# Mutating a minibinder against a RelE/ParE family toxin

An isoleucine sits in a surface loop of our target, offering a branched, oily side chain among backbone groups that can form hydrogen bonds. The target is a type II toxin-antitoxin system RelE/ParE family toxin from Verrucomicrobiota, and its designed partner is a helical minibinder of 83 residues.

Target sequence: MKQLVVLADAAEDLEAARDFYNAQEPGVGEYCVDSLLADIESLGRFSGIHPLHFDFHRMLASRFPFGIYYQEHGDETQVFAVLDLRRNPNWIRKELGKREV

Starting binder: MKELEKILLEAAKYLKEVLENPEDEELKKKFSETATIVAKYFSKEQIKEVLKRNGYSDEEIEQVSKYIWGGKFNPEDYEYLNQ

Structure prediction before any mutation:
């Protein structure tokens, strides 16, 4: 099994997702984050299986329209971003490029 | 270019094998590579149609779509957010 590391930028993405959905309806943000965290935990077994987008493996979130972007580095799976797929793909590519450096 | 439908069938086969053997890094890589191609050229509906015609169950099709799908945005996938 690979060790999971949620990088700081991805942790901030989770907070932003929570805030966004709580603004739509109270309590939905917690449900969203719990669902996203469960998806991320599945990478303990399934890291490396997902197709590549912009040089990152992208796992599609199960309940919400997010891409979970990660890379494998040695025995670690590093989650770089959790981004809303309804965003412009060019914005996503640029954001991932900033985080990789 | 190889026939794209053949690549989709290979991805489905690799997925089945890797789900039975999730520690096999070579199977993960083979699935990821074929899935990357499939995600680029197939829609969710096309994956379903090809696999169904090739005898895959609805459960198997759902798993393949879950791990491959994401190459296109589909408003129906976000229907629950509009309620």
């Amino acid at each position: 099994m690979k060790q999971l590391v949620v990088l700081a930028d991805a942790a901030e993405d989770l907070e932003a997702a929570r805030d966004f959905y709580n603004a739509q309806e109270p309590g939905v943000g917690e449900y969203c984050v719990d669902s996203l965290l469960a998806d991320i935990e599945s990478l303990g077994r399934f890291s490396g299986i997902h197709p590549l987008h912009f040089d990152f493996h992208r796992m599609l979130a199960s309940r919400f329209p997010f891409g979970i972007y990660y890379q494998e580095h040695g025995d670690e799976t590093q989650v770089f971003a959790v981004l809303d797929l309804r965003r412009n793909p060019n914005w996503i590519r640029k954001e991932l490029g900033k985080r990789e450096v | 270019m190889k026939e794209l439908e053949k690549i989709l069938l290979e991805a489905a086969k690799y997925l089945k094998e890797v789900l039975e053997n999730p520690e096999d890094e070579e199977l993960k890589k083979k699935f990821s590579e074929t899935a990357t191609i499939v995600a680029k050229y197939f829609s969710k509906e096309q994956i379903k149609e090809v696999l169904k015609r090739n005898g895959y169950s609805d459960e198997e099709i759902e798993q393949v779509s879950k791990y491959i799908w994401g190459g296109k945005f589909n408003p129906e996938d976000y229907e629950y957010l509009n309620q």

That isoleucine is Ile49, and binder residues Val18, Phe31, Ser32 and Tyr67 start out gathered around it. The binder's second helix hydrogen-bonds to the neighboring target backbone, while its fifth rests against target Phe64 and Pro65.

Every structure here is predicted, and every effect on binding is computed from those models, not measured. Each variant is compared with the parent sequence, meaning the best design so far.

## T36I

What happens when binder Thr36, in helix 2, becomes isoleucine?

Prediction: Computed binding goes down sharply. Thr36 lies against target Pro51 and hydrogen-bonds to the backbone of Leu52, whereas the variant cannot be placed reliably. Isoleucine keeps the branched shape but lacks the hydroxyl, which suggests the hydrogen bond matters.

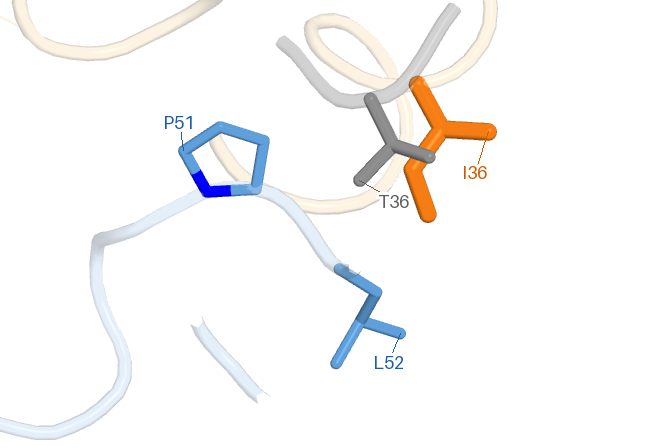
T36I laid onto the parent's pose, with the old side chain gray, the new one orange, and target Pro51 and Leu52 blue. In every panel, a dashed line is a polar contact in that particular model; the text counts only contacts that most of the models share.

## L15M

How does methionine fare in place of binder Leu15, in helix 1?

Prediction: L15M ranks worse. Leu15 only grazes target Ile49, yet with methionine the docking becomes uncertain. So light a contact explains little, though leucine may help hold the binder's helices together.

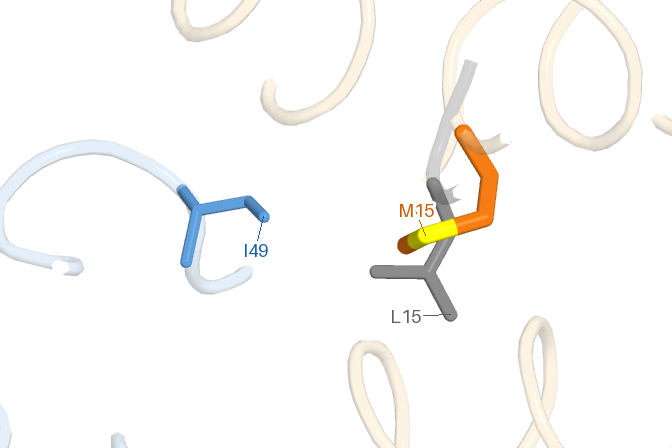
L15M beside target Ile49.

## K28F

What does phenylalanine do at binder Lys28, in helix 2?

Prediction: K28F is predicted to bind far worse. Lys28 leans on target Phe46 and hydrogen-bonds to the backbone of Arg45 and Ser47. A phenyl ring cannot donate those bonds, which may be why the variant finds no convincing position on the target.

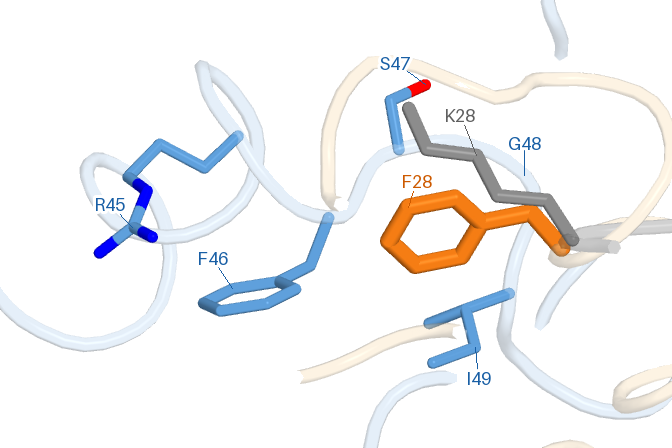
K28F laid onto the parent's pose, with target Arg45 through Ile49.

## Y80R

What if binder Tyr80, in helix 5, becomes arginine?

Prediction: Y80R is predicted to be harmless. Tyrosine's contact with target Phe64 disappears, arginine finds no lasting partner, and binder Phe73 leaves target Leu85. Both contacts seem dispensable in this pose, but without a gain the parent sequence stays.

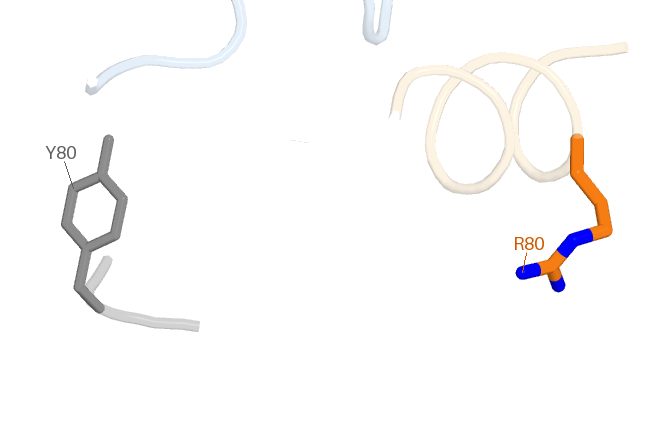
Y80R, with the old binder laid onto the new pose.

## E23Q

Does it matter if binder loop residue Glu23 becomes neutral glutamine?

Prediction: The variant ranks about the same and is not kept. A faint contact with target Met1 goes, and binder Glu25 gains a salt bridge to target Lys2, with no net benefit.

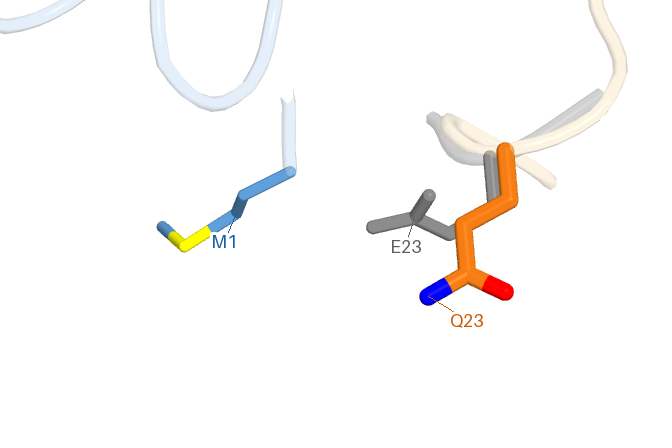
E23Q near target Met1.

## K72G

What follows when binder loop residue Lys72 is cut back to glycine?

Prediction: Computed binding goes up, and K72G enters the parent sequence. Neither residue holds a steady contact with the target, so contacts do not explain the gain. Glycine may let the loop bend in a way that lysine resists.

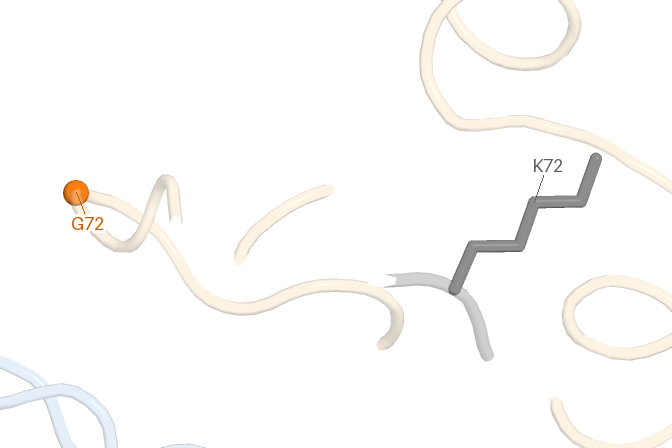
K72G, with the old binder overlaid on the new pose.

## E76D

What comes of shortening binder Glu76, in helix 5, to aspartate?

Prediction: Computed binding is essentially unchanged, and the parent sequence stands. The charge is conserved, and neither side chain consistently reaches the target.

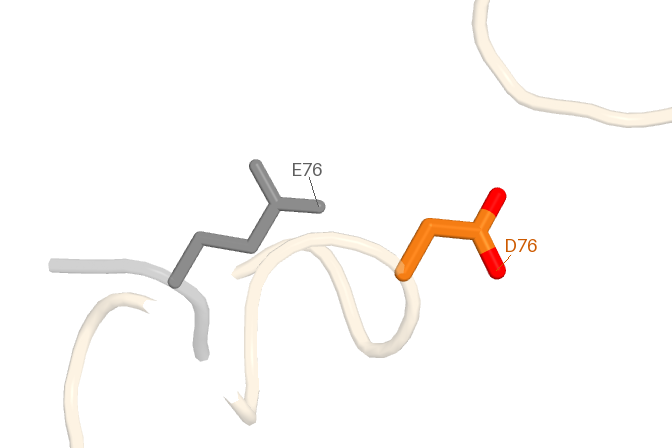
E76D, with the old binder laid onto the new pose.

## Q83I

How does isoleucine do in place of the binder's terminal Gln83?

Prediction: Q83I is predicted to be harmless, though it is not adopted. Glutamine has no stable target partner, and isoleucine merely brushes target Arg87, probably too lightly to count.

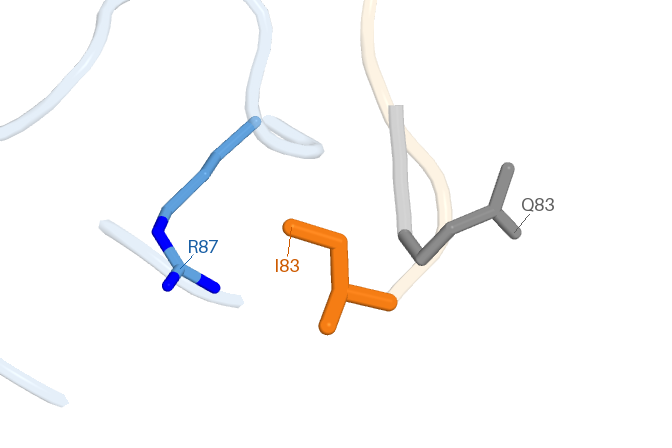
Q83I beside target Arg87.

## F73L

What if binder loop residue Phe73 becomes leucine?

Prediction: F73L ranks about level with the parent sequence, which is retained. Phenylalanine rests on target Leu85, while the smaller leucine makes no lasting contact. As with Y80R, losing this interaction appears to cost little.

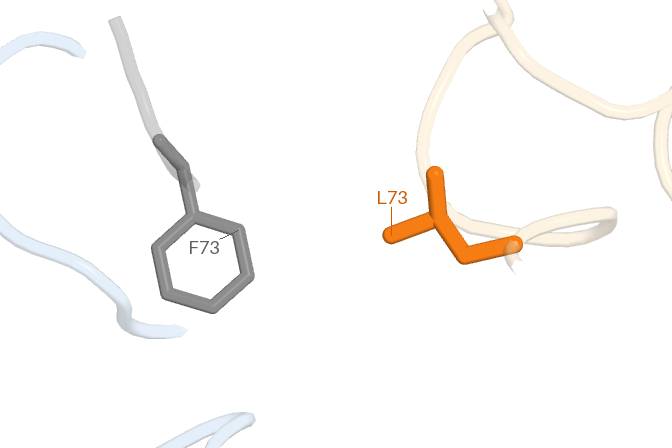
F73L, with the old binder overlaid on the new pose.

## A39S, W69M and F73W

What do A39S in binder helix 2, W69M in helix 4 and F73W in the following loop do together?

Prediction: The trio is predicted to bind better, and all three mutations are carried forward. Ser39 lightly touches target Pro51, where alanine had no steady contact. Met69 trades tryptophan's glancing contact with target Leu60 for a backbone hydrogen bond to Arg58. Position 73 moves from target Leu85 to Phe46 and Ile49, a hydrophobic patch that plausibly suits a broad indole ring.

The pose shifts too. Binder Gly70 makes a backbone-to-backbone hydrogen bond with target Leu60, binder Tyr78 moves from target Pro65 to Phe46, and binder Ala35 leaves target Pro51. No single mutation can take the credit.

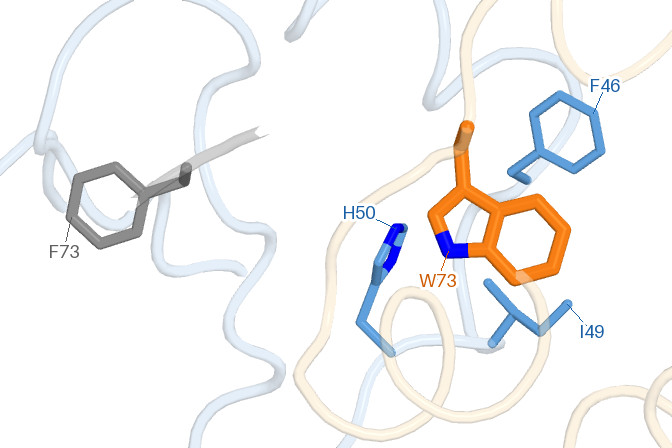
F73W with target Phe46, Ile49 and His50, the old binder laid onto the new pose.

## S32F, M69V and W73Y

How does the binder respond to S32F in helix 2, M69V in helix 4 and W73Y in the loop?

Prediction: Computed binding goes down steeply. Phe32 spreads over target Ile49 through Leu52 and His57, but gives up serine's hydrogen bond to the His50 backbone. Val69 loses the bond to target Arg58, only skimming it and Leu60. Tyr73 leaves target Phe46 and Ile49 for Pro65, Leu85 and Arg86.

In the shifted pose, binder Leu19 and Pro22 reach target Phe46, but binder Lys28 loses its bond to target Ser47, and binder Glu25 parts from target Lys2 and Glu72. Extra packing may be a poor exchange for polar bonds here, although the three effects cannot be separated.

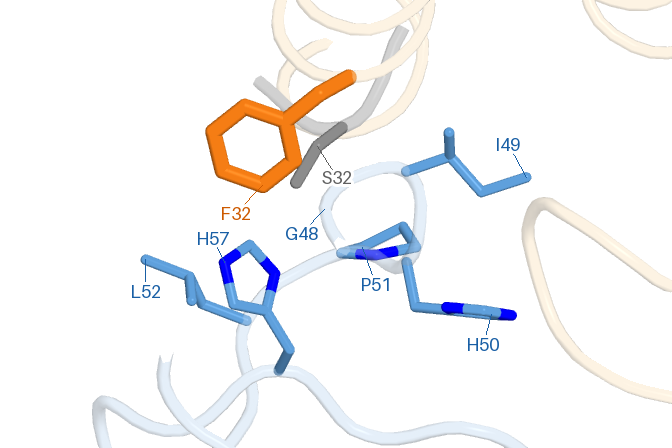
S32F with target Gly48 through Leu52 and His57.

## G70K

What happens when binder loop residue Gly70 becomes lysine?

Prediction: G70K is predicted to be very harmful. The glycine backbone pairs with that of target Leu60, while the variant has no trustworthy docked arrangement. Such a close approach may leave no room for a side chain, or may need glycine's unusual backbone angles.

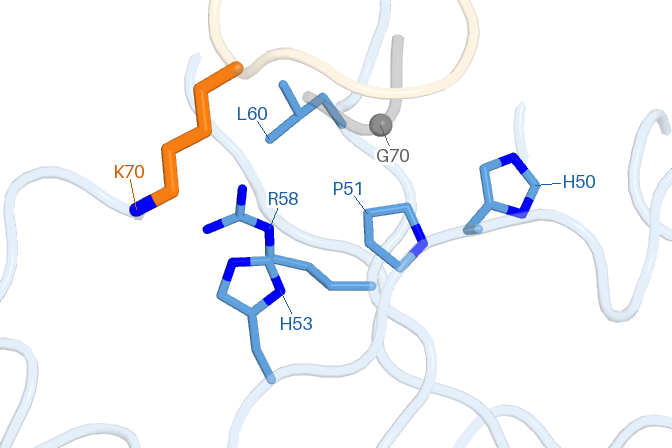
G70K laid onto the parent's pose, with target His50, Pro51, His53, Arg58 and Leu60.

## Y67Q

What does glutamine do in place of binder Tyr67, in helix 4?

Prediction: Y67Q ranks far worse. Tyr67 only grazes target Pro51 in this parent, whereas glutamine meets Phe46 and Ile49 and hydrogen-bonds to His50, so local contacts do not explain the drop.

The cost may lie in the accompanying shift. Binder Val18 leaves target Ile49, and the backbone bonds from binder Met69 and Gly70 vanish, even as binder Leu19 gains target Phe46 and binder Trp73 gains target Phe64 and Pro65.

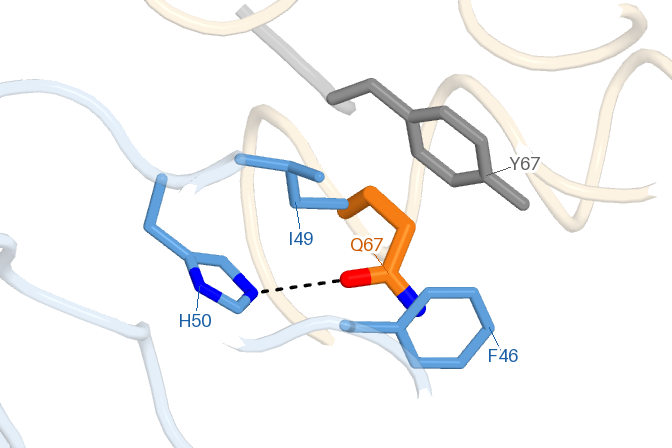
Y67Q with target Phe46, Ile49 and His50.

## F31T

What if binder Phe31, in helix 2, becomes threonine?

Prediction: F31T is predicted to be helpful and joins the parent sequence. Phenylalanine presses on target Ile49, which threonine hardly reaches. The binder resettles, bringing its Leu19 and Pro22 onto target Phe46 and its Ala35 back onto target Pro51. Less bulk may let the helices seat more closely.

Binder Glu25 loses its salt bridge, and binder Met69 and Gly70 lose their backbone bonds to the target. Losing those bonds is therefore unlikely to be the whole story for Y67Q.

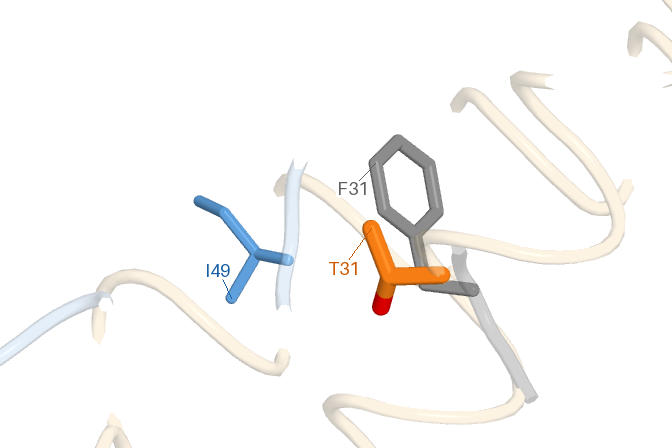
F31T beside target Ile49.

## E23W

How does tryptophan fare at binder loop residue Glu23?

Prediction: Computed binding holds about steady, so Glu23 stays. Its slight contact with target Met1 is lost, and tryptophan gains nothing lasting. Like E23Q, this suggests a tolerant position.

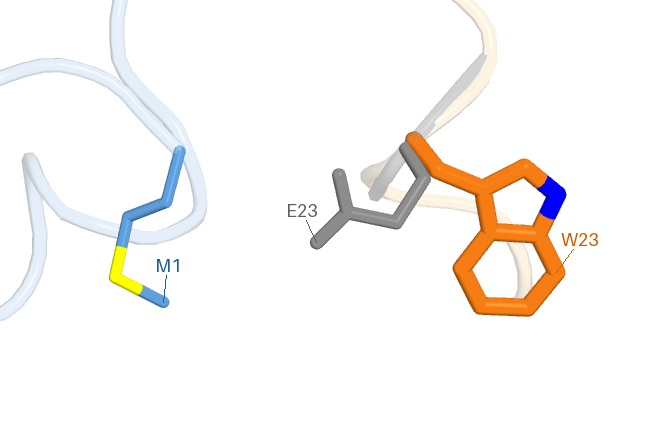
E23W near target Met1.

## L15R, P22T and Y78Q

What results from combining L15R in binder helix 1, P22T in the next loop and Y78Q in helix 5?

Prediction: This variant is predicted to bind far worse. In the parent, Leu15 brushes target Ile49, Pro22 sits against target Arg45 and Phe46, and Tyr78 nestles among target Val28, Tyr31 and Phe64. The binder now adopts a different pose, with none of the replacements in steady contact. Polar side chains probably suit these sites poorly, but the blame cannot be divided.

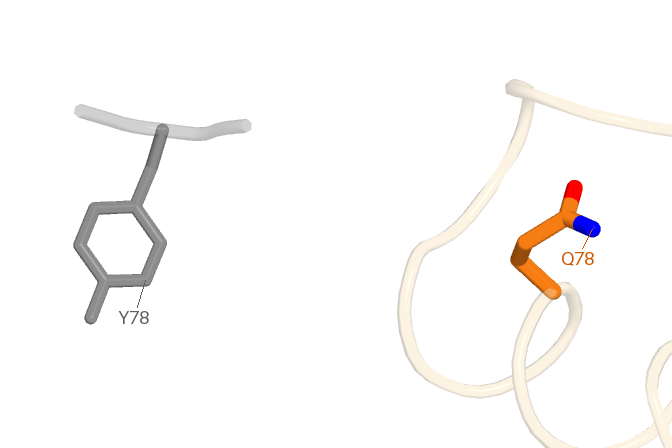
Y78Q, with the old binder laid onto the new pose.

## Y67R

What happens with arginine at binder Tyr67?

Prediction: Y67R ranks worse. In the current parent, this helix 4 tyrosine covers target Ile49, His50 and Pro51 and hydrogen-bonds to the Ile49 backbone. Arginine manages only a light touch on target Leu60. Together with Y67Q, this suggests that flexible polar chains cannot replace the rigid ring.

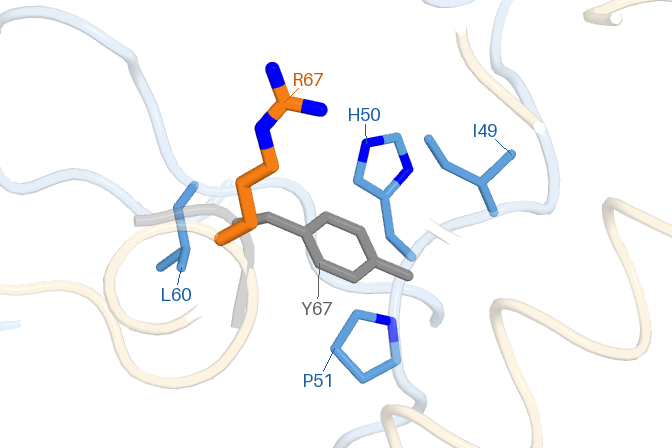
Y67R with target Ile49, His50, Pro51 and Leu60.

## W73Y

What does tyrosine alone do at binder loop residue Trp73?

Prediction: Computed binding goes down. Trp73 now lies among target Leu60, Arg63, Phe64, Pro65 and Leu85, with hydrogen bonds to the backbone of Ala61 and Phe64. Tyrosine exchanges all this for contact with target Arg86. Phenylalanine and leucine rank alike in an earlier parent, so the advantage may be specific to tryptophan's larger ring system.

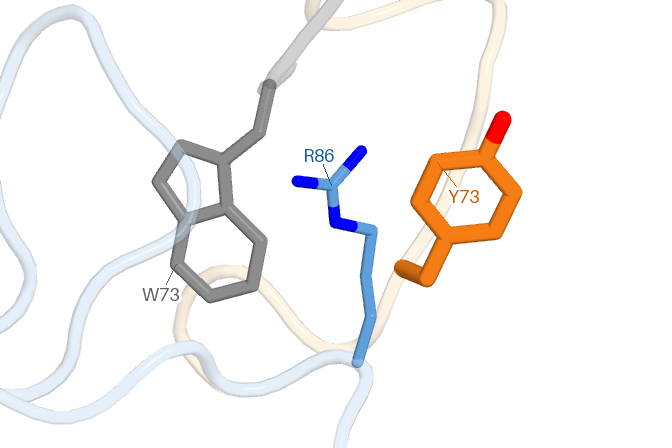
W73Y with target Arg86, the old binder laid onto the new pose.

## The resulting design: F31T, A39S, W69M, K72G and F73W

The best design carries these five mutations. It ranks far better than the start, and its interface is predicted with confidence.

Final binder: MKELEKILLEAAKYLKEVLENPEDEELKKKTSETATIVSKYFSKEQIKEVLKRNGYSDEEIEQVSKYIMGGGWNPEDYEYLNQ

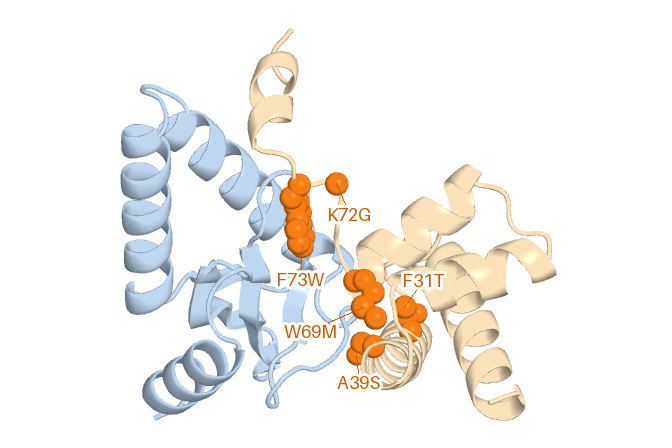
The whole final complex, with the target pale blue, the binder pale orange and side chains that differ from the start as orange spheres.

## What this target wants

The predictions favor a binder that covers target Phe46, Ile49 and Pro51 while hydrogen-bonding to the backbone around them. Binder Val18, Leu19, Pro22 and Ala35 supply nonpolar cover. Binder Lys28, Ser32 and Thr36 supply the bonds, through one long donor and two small hydroxyl side chains, and Tyr67 does both jobs.

At the patch around target Phe64, the models favor tryptophan at binder position 73, with binder Tyr78 and Leu81 extending the contact to target Tyr31. They also prefer small residues at binder positions 31, 70 and 72: threonine at the first and glycine at the others. Binder positions 23, 76, 80 and 83 tolerate the substitutions tried.

The predictions argue against replacing the hydrogen-bond donors of helix 2 with hydrophobic residues, putting lysine at position 70, or giving up binder Leu15, Tyr67 or Trp73. They favor the fit of the whole binder over extra contacts at any one side chain.